Interviewer: The target is profilin from Aspergillus: MNANGAVDHLVTQGFTRAAVYSVTAADFAAQGGDWQAGPSDIRLLIDGFSDPDNVVDRDFTINGSQYTLEVRDETLLYCPSDADTILFAHKNGESIVLGEFIVGALSLKEAELNIKEVAYVMATKRP

The starting binder is a nanobody, numbered sequentially along its chain: QVQLVESGGGLVQAGGSLRLSCGASGTGIIPITMGWYRQASGKQRELVASISLYGRARYADSVKGRFTISRDNAKNTVYLQMNSLKPEDTAVYYCKALILQDDWFNIYWGQGTQVTVSS

In silico complex, binder last:
Amino acid sequence: MNANGAVDHLVTQGFTRAAVYSVTAADFAAQGGDWQAGPSDIRLLIDGFSDPDNVVDRDFTINGSQYTLEVRDETLLYCPSDADTILFAHKNGESIVLGEFIVGALSLKEAELNIKEVAYVMATKRP
Amino acid sequence: QVQLVESGGGLVQAGGSLRLSCGASGTGIIPITMGWYRQASGKQRELVASISLYGRARYADSVKGRFTISRDNAKNTVYLQMNSLKPEDTAVYYCKALILQDDWFNIYWGQGTQVTVSS
């Protein structure tokens, strides 16, 4: 599964928008559902995996909505917005997989399982 | 069921202060984002202030420096300290919360509390 396949799968599973970014470059993406994000906002989100206390004090803008960091561990973040959306982000090696959904469209467990699954399949496959 | 209960609204003279409270109740709830919106007669509802689970506050430009949002996570309660009140602050104030319960995220609104600031 390549990055485009991962994004397409997430959108079919109930995410409104999805993207894949390189952790190192923070600028190359596969994207679906009219994804929009600047490199500085993506870099701030990526920093949240290693230094969440530095990120929780900052807003970042993704898909026209302001997000804050609310829950984290080393590989998984979720961030509610001011527009009743939730962004899930999962870091797997050099890739970060992002999925945005409307509150009520997915449960916490569904969002987590779907995003981790595509990240795993992507990491274990190379043509 | 989950309920948000607001209190602390009322009538106050310009330059005065009010403190709003909003408690979230329900079994096994985790309030994530909590905040206050207001709606003046004939206007759209607008964000006043919001606060993240970690205490990160955001404010509308019109209230910065006058209003302070805070939360008590042990009581699932959000507060809005409103100082230096102006007639323009007159509105119905609504509590809003994003709450995680039973693995699901949901948005809840309070019924609103009237704040009236007289000249």
């Amino acid at each position: 599964m390549n990055a485009n396949g991962a994004v397409d799968h997430l959108v079919t599973q109930g995410f409104t928008r999805a993207a894949v970014y390189s952790v190192t470059a923070a600028d190359f993406a596969a994207q679906g559902g009219d994804w929009q994000a600047g490199p500085s906002d993506i870099r701030l989100l990526i920093d949240g995996f290693s230094d969440p206390d530095n990120v929780v004090d900052r807003d970042f803008t993704i898909n026209g909505s302001q997000y804050t960091l609310e829950v984290r561990d080393e590989t998984l973040l979720y961030c509610p917005s001011d527009a009743d959306t939730i962004l899930f982000a999962h870091k797997n090696g050099e890739s970060i997989v992002l999925g945005e959904f409307i509150v009520g469209a997915l449960s916490l467990k569904e969002a987590e399982l779907n995003i981790k699954e595509v990240a795993y399949v992507m990491a274990t496959k190379r043509p | 069921q989950v309920q948000l209960v607001e209190s602390g609204g009322g009538l106050v003279q310009a330059g005065g202060s009010l403190r709003l409270s909003c408690g979230a109740s329900g079994t096994g709830i985790i309030p994530i984002t909590m905040g206050w919106y207001r709606q003046a007669s004939g206007k759209q509802r607008e964000l006043v202030a919001s606060i993240s689970l970690y205490g990160r506050a955001r404010y509308a430009d019109s209230v910065k420096g006058r209003f302070t949002i805070s939360r008590d996570n042990a009581k699932n309660t959000v507060y809005l300290q409103m100082n230096s009140l102006k007639p323009e602050d007159t509105a119905v104030y609504y509590c809003k919360a994003l709450i995680l319960q039973d693995d699901w995220f949901n948005i809840y609104w309070g019924q609103g509390t009237q704040v009236t600031v007289s000249s």

Where do they meet?

Designer: The binder's CDR1 and CDR2 face an acidic stretch of the target around D57, D59 and E70. CDR3 lies across the target's Y78, I86, F88, F101, V103 and L108. All structures and outcomes here are computed, not measured.

Interviewer: The first round changes the binder's Y to F at position 54, K to S at 96 and F to Y at 105. What do the originals touch?

Designer: Y54 rests on the target's V56 and E70, K96 forms a salt bridge with its D84, and F105 nestles among its hydrophobic residues. The combination is predicted to be severely damaging, and no reliable pose emerges. Losing a salt bridge or burying a hydroxyl could be responsible, but the effects cannot be separated.

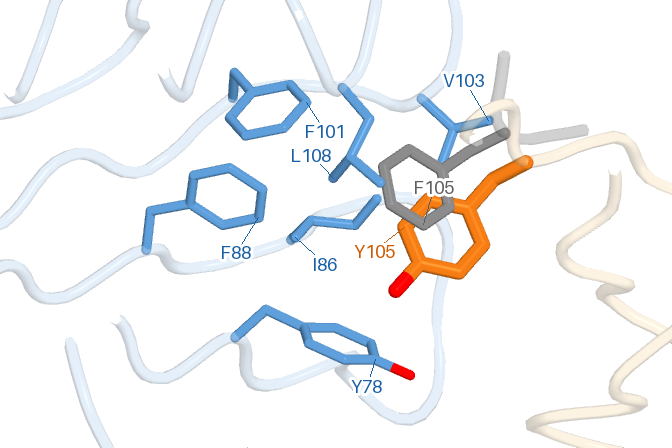
F to Y at position 105 beside the target's Y78, I86, F88 and F101, with the old side chain gray, the new one orange and target residues blue. Throughout, dashed lines are the polar contacts of just the one model drawn; some don't hold up in repeat predictions, and the text doesn't count them.

Interviewer: What about Y to R at position 54, alone?

Designer: Besides packing, this CDR2 tyrosine hydrogen-bonds to the backbone of the target's E70. The variant is a better predicted binder and becomes the running best. Arginine keeps only the contact with the target's V56, so contacts don't explain the gain, though a positive charge may suit the acidic surroundings.

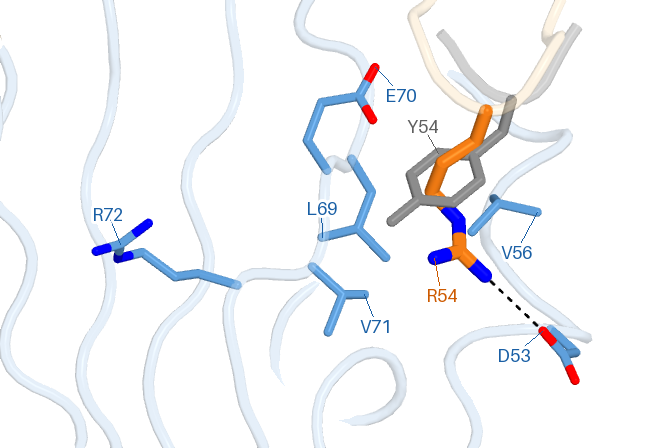
Y to R at position 54, with the target's D53, V56 and E70.

Interviewer: Next come S to V at position 52, R to L at 56 and R to Y at 58.

Designer: In the binder's CDR2, S52 grazes the target's T68 and E70, while both arginines form salt bridges with its D59. This set is predicted to destabilize the complex greatly. Valine packs more closely, leucine meets the target's D57, R58 and T68, and tyrosine leans on D59. That packing may not repay the lost polar bonds, or valine may crowd its spot.

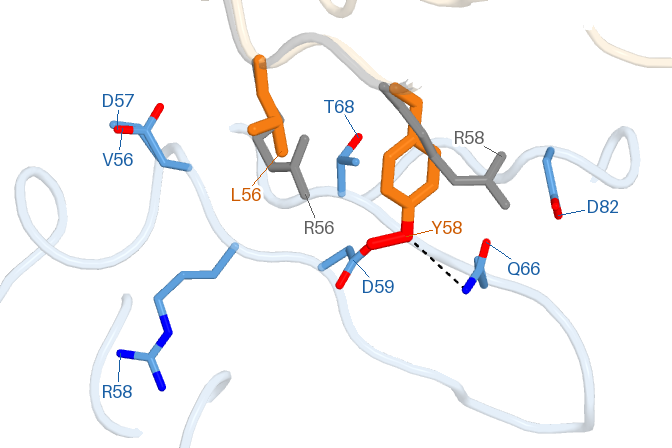
R to L at position 56 and R to Y at 58, with the target's D57, D59 and Q66.

Interviewer: And R to Y at position 56, D to V at 103 and N to I at 106?

Designer: The binder's R56 bonds to the target's D57 and D59. In CDR3, D103 hydrogen-bonds to the target's S107, L108 and K109, and N106 just brushes its V103. The substitutions are predicted to be tolerated, leaving the running best unchanged. Tyrosine spreads over the target's D57 to D59 and T68, perhaps offsetting the salt bridge. Valine retains the backbone-to-backbone bond with L108, and isoleucine stays peripheral.

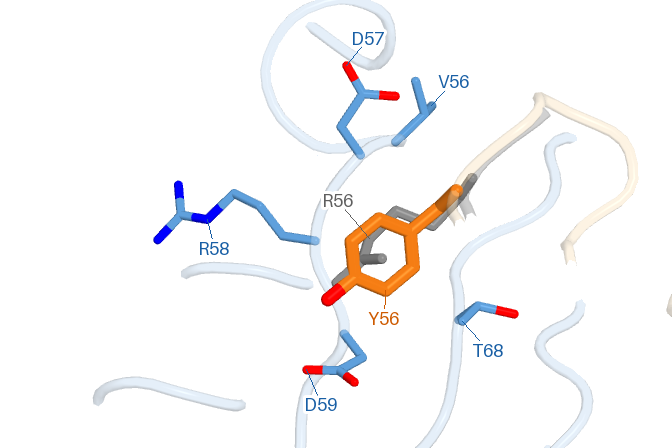
R to Y at position 56, with the target's D57, R58, D59 and T68.

Interviewer: How does I to L at position 32 fare?

Designer: This CDR1 isoleucine lightly touches the target's E70, Y78 and P80. The swap is predicted to be neutral and is not kept. Leucine only skims E70, so one marginal contact seems to replace another.

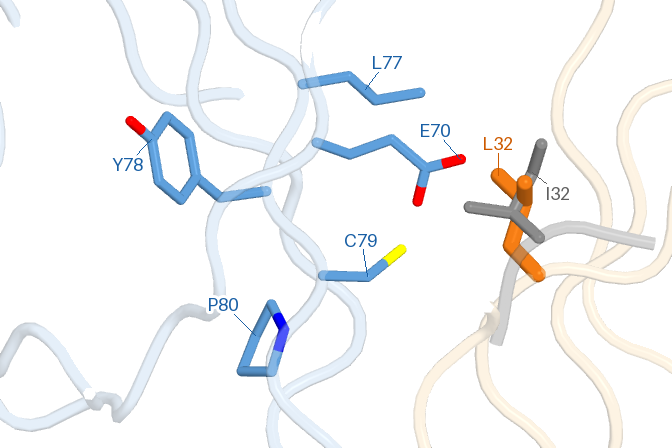
I to L at position 32, with the target's E70, Y78 and P80.

Interviewer: And its neighbor, T to I at position 33?

Designer: Threonine hardly reaches the target's P80. Predicted binding is about the same, so the running best stands. Isoleucine does settle against the target's P80 and S81, but evidently that packing adds little by itself.

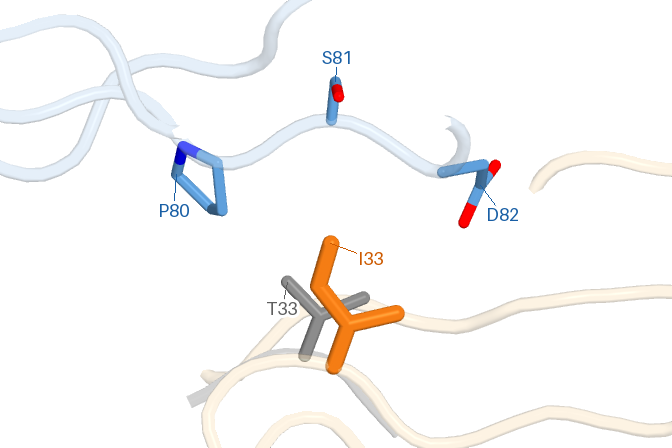
T to I at position 33, with the target's P80, S81 and D82.

Interviewer: Now take R to T at position 56, L to Y at 100 and N to L at 106.

Designer: The binder's R56 pairs with the target's D59, L100 lies against its L108, and N106 is on the fringe. The result is a poorer predicted binder. Threonine makes only a hydrogen bond to the backbone of the target's V56, while the other two largely preserve their contacts. Losing the salt bridge without compensation is one possible cause.

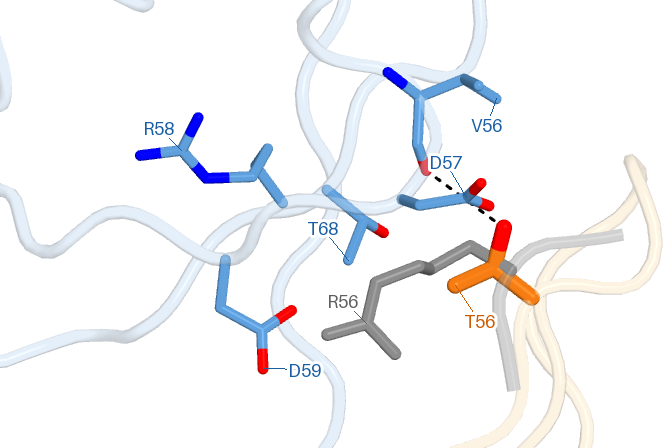
R to T at position 56, with the target's V56, D57 and D59.

Interviewer: What of I to W at position 32, L to I at 53 and D to E at 103?

Designer: The binder's I32 makes light contacts, L53 bonds through its backbone to the target's E70, and D103 holds the target's S107 to K109. These are predicted to be highly damaging together. Tryptophan presses on E70 and P80, position 53 loses its bond, and glutamate keeps only the backbone link to L108. The binder's R54 also leaves the target's V56, and F105 leaves its F88, suggesting that added bulk shifts the fit.

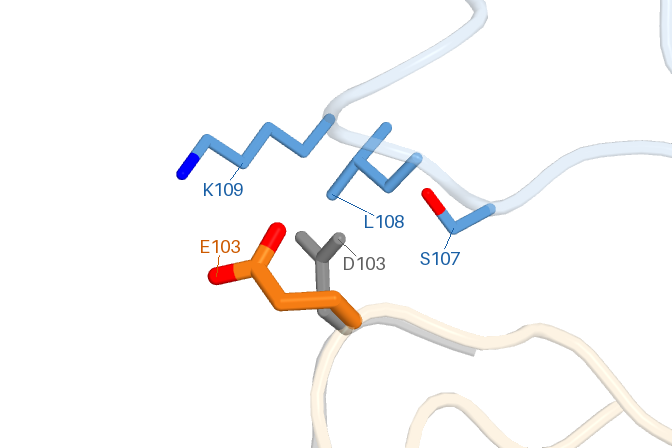
D to E at position 103, with the target's S107, L108 and K109.

Interviewer: Suppose the substitution is R to V at position 54.

Designer: The arginine rests on the target's V56. Valine is predicted to destabilize the complex, so arginine stays. The short side chain loses that contact and scarcely reaches the target's E70. Reach, charge or both probably matter here.

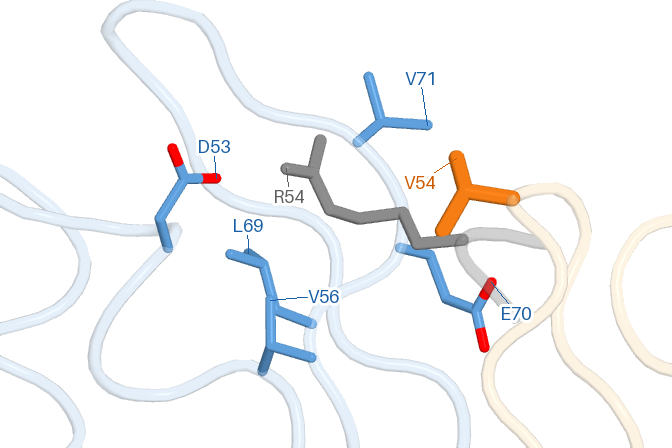
R to V at position 54, with the target's D53, V56 and E70.

Interviewer: Within CDR3, how about L to Y at position 98, L to T at 100 and F to Y at 105?

Designer: L98 covers the target's P80 and V103, L100 meets its L108, and F105 contacts its I86, F88, F101 and L108. This is a far poorer predicted binder, with no dependable pose. Each substitution brings a hydroxyl to a greasy surface, where shedding water is probably costly.

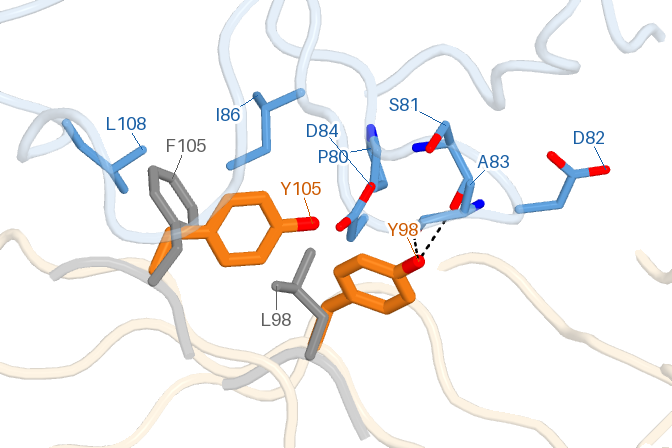
F to Y at position 105 and L to Y at 98, with the target's P80, D84, I86 and L108.

Interviewer: Another round combines I to L at position 32, T to I at 33 and D to G at 103.

Designer: The binder's I32 and T33 sit loosely near the target's P80, and D103 bonds to its S107 to K109. The trio is predicted to be advantageous and becomes the running best. Isoleucine packs on P80 and S81, and glycine keeps the backbone bond with L108. The binder's S50 gains a hydrogen bond to the target's D82, while L53 loses its bond to E70. Both CDR1 substitutions are neutral alone, so the benefit may come from glycine or from the combination.

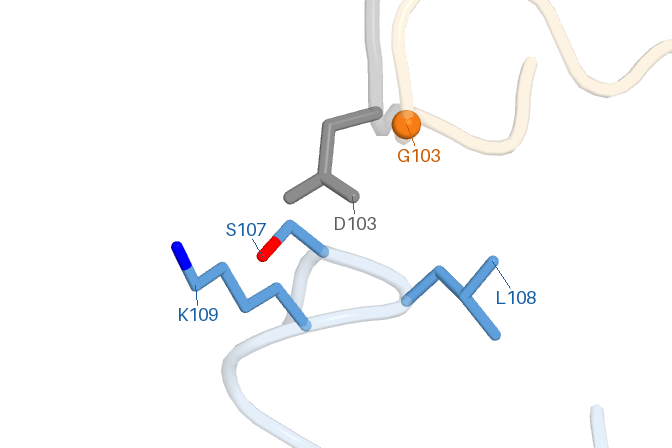
D to G at position 103, with the target's S107, L108 and K109.

Interviewer: From there, what about R to G at position 56, R to L at 58 and G to D at 103?

Designer: Both binder arginines form salt bridges with the target's D59, and the one at 58 also bridges to its D82. G103 has just its backbone bond. The change is predicted to stabilize the complex, and all three substitutions are carried forward. Glycine's backbone bonds to the target's R58, leucine packs on that same residue, and the restored aspartate adds packing on L108. The binder's S50 and S52 gain hydrogen bonds to the target's R58 and D57, respectively. Removing two long, positive side chains may let CDR2 settle beside the target's own arginine.

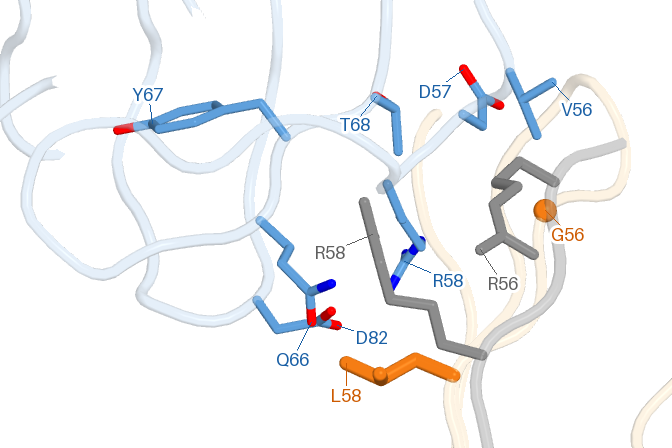
R to L at position 58 and R to G at 56, with the target's D57, R58 and Q66.

Interviewer: Then S to L at position 52?

Designer: The serine now hydrogen-bonds to the target's D57 and touches its T68. Leucine is predicted to be very damaging. It keeps T68 but cannot make that bond, and the binder's S50 loses both its hydrogen bonds as well. The spot probably needs something small and polar, which also fits the earlier valine result.

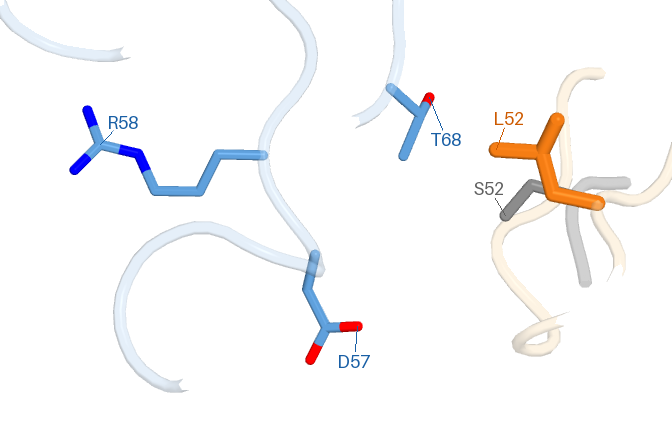
S to L at position 52, with the target's D57, R58 and T68.

Interviewer: Consider L to F at position 32, S to P at 50 and F to R at 105.

Designer: The binder's L32 lies on the target's Y78 and P80, S50 bonds to its R58 and D82, and F105 fills the hydrophobic patch. The variant is a much poorer predicted binder, lacking a credible pose. Burying a charge at 105 is a likely cause, but proline also removes a bonding hydroxyl and may distort the backbone.

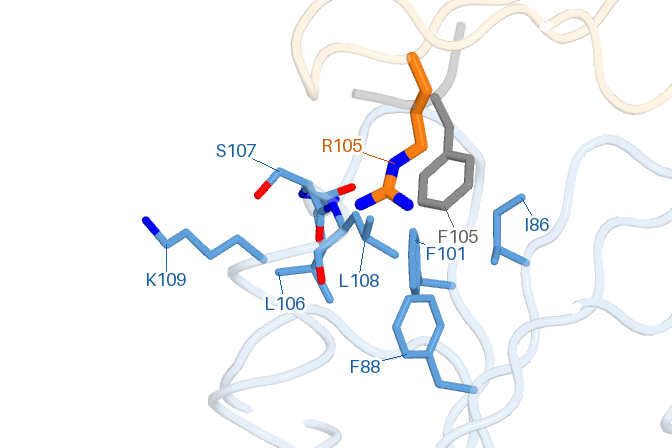
F to R at position 105, overlaid on the earlier design's pose, with the target's I86, F88, F101 and L108.

Interviewer: What does I to K at position 107 do?

Designer: This CDR3 isoleucine touches the target's D84 and V103. Lysine is predicted to be tolerated but is not adopted. It gains a salt bridge with D84 and gives up V103, apparently an even trade.

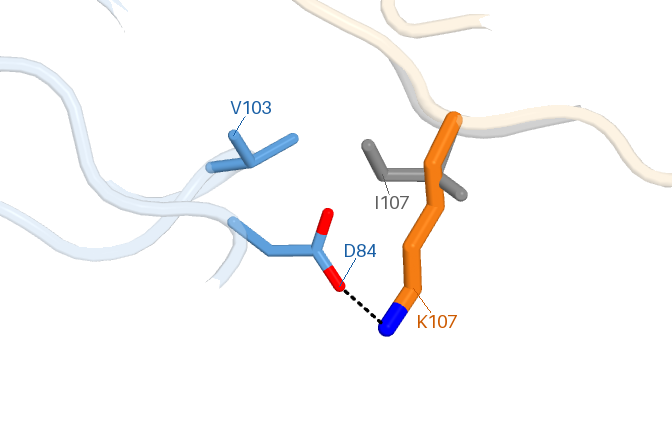
I to K at position 107, with the target's D84 and V103.

Interviewer: And I to W at position 33, G to Q at 56 and W to L at 104?

Designer: The binder's I33 contacts the target's T68, P80 and S81, G56 bonds to its R58, and W104 covers its L106 and S107. Together they are predicted to destabilize the complex sharply. Glutamine makes new hydrogen bonds to the target's backbone, but tryptophan shifts toward D82, leucine hardly meets S107, and the binder's S50 loses both bonds. The new contacts seem to come at the expense of the existing fit.

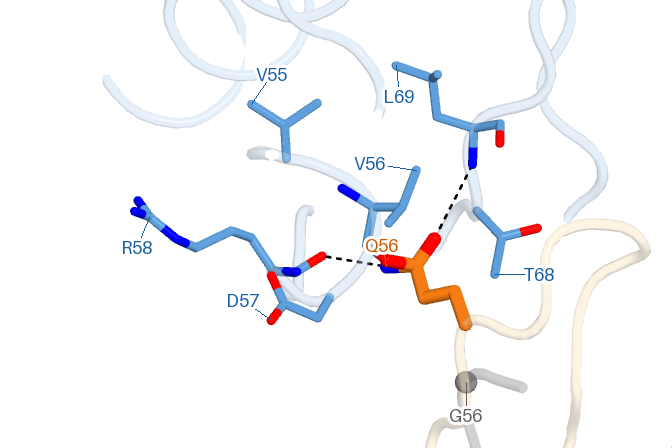
G to Q at position 56, with the target's V56, D57, R58 and L69.

Interviewer: Which design is best overall?

Designer: The one carrying L32, I33, R54, G56 and L58, a far better predicted binder than the start, with a confidently modelled interface: QVQLVESGGGLVQAGGSLRLSCGASGTGIIPLIMGWYRQASGKQRELVASISLRGGALYADSVKGRFTISRDNAKNTVYLQMNSLKPEDTAVYYCKALILQDDWFNIYWGQGTQVTVSS

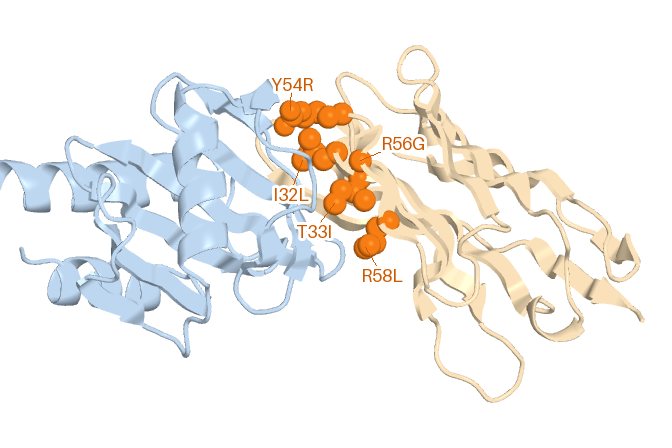
The final complex, with the target pale blue, the binder pale orange and side chains that differ from the start as orange spheres.

Interviewer: So what does this target want from a binder?

Designer: The predictions favor a hydrophobic CDR3, with F105 in the patch around the target's I86, F88 and F101, flanked by the binder's L98, L100 and W104. The binder's K96 pairs with the target's D84, position 103 seems to serve mainly through its backbone, and 107 accepts isoleucine or lysine.

In CDR2, they favor small hydrogen-bonding serines at 50 and 52, and arginine at 54, which ends up in a salt bridge with the target's D57. Glycine at 56 and leucine at 58 together suit the target's R58. In CDR1, medium aliphatic residues at 32 and 33 fit over the target's P80.

They disfavor larger nonpolar residues at 52 and valine at 54. Polar or charged replacements at 105 and aromatics at 32 or 33 also look best avoided, though these appear only alongside other substitutions.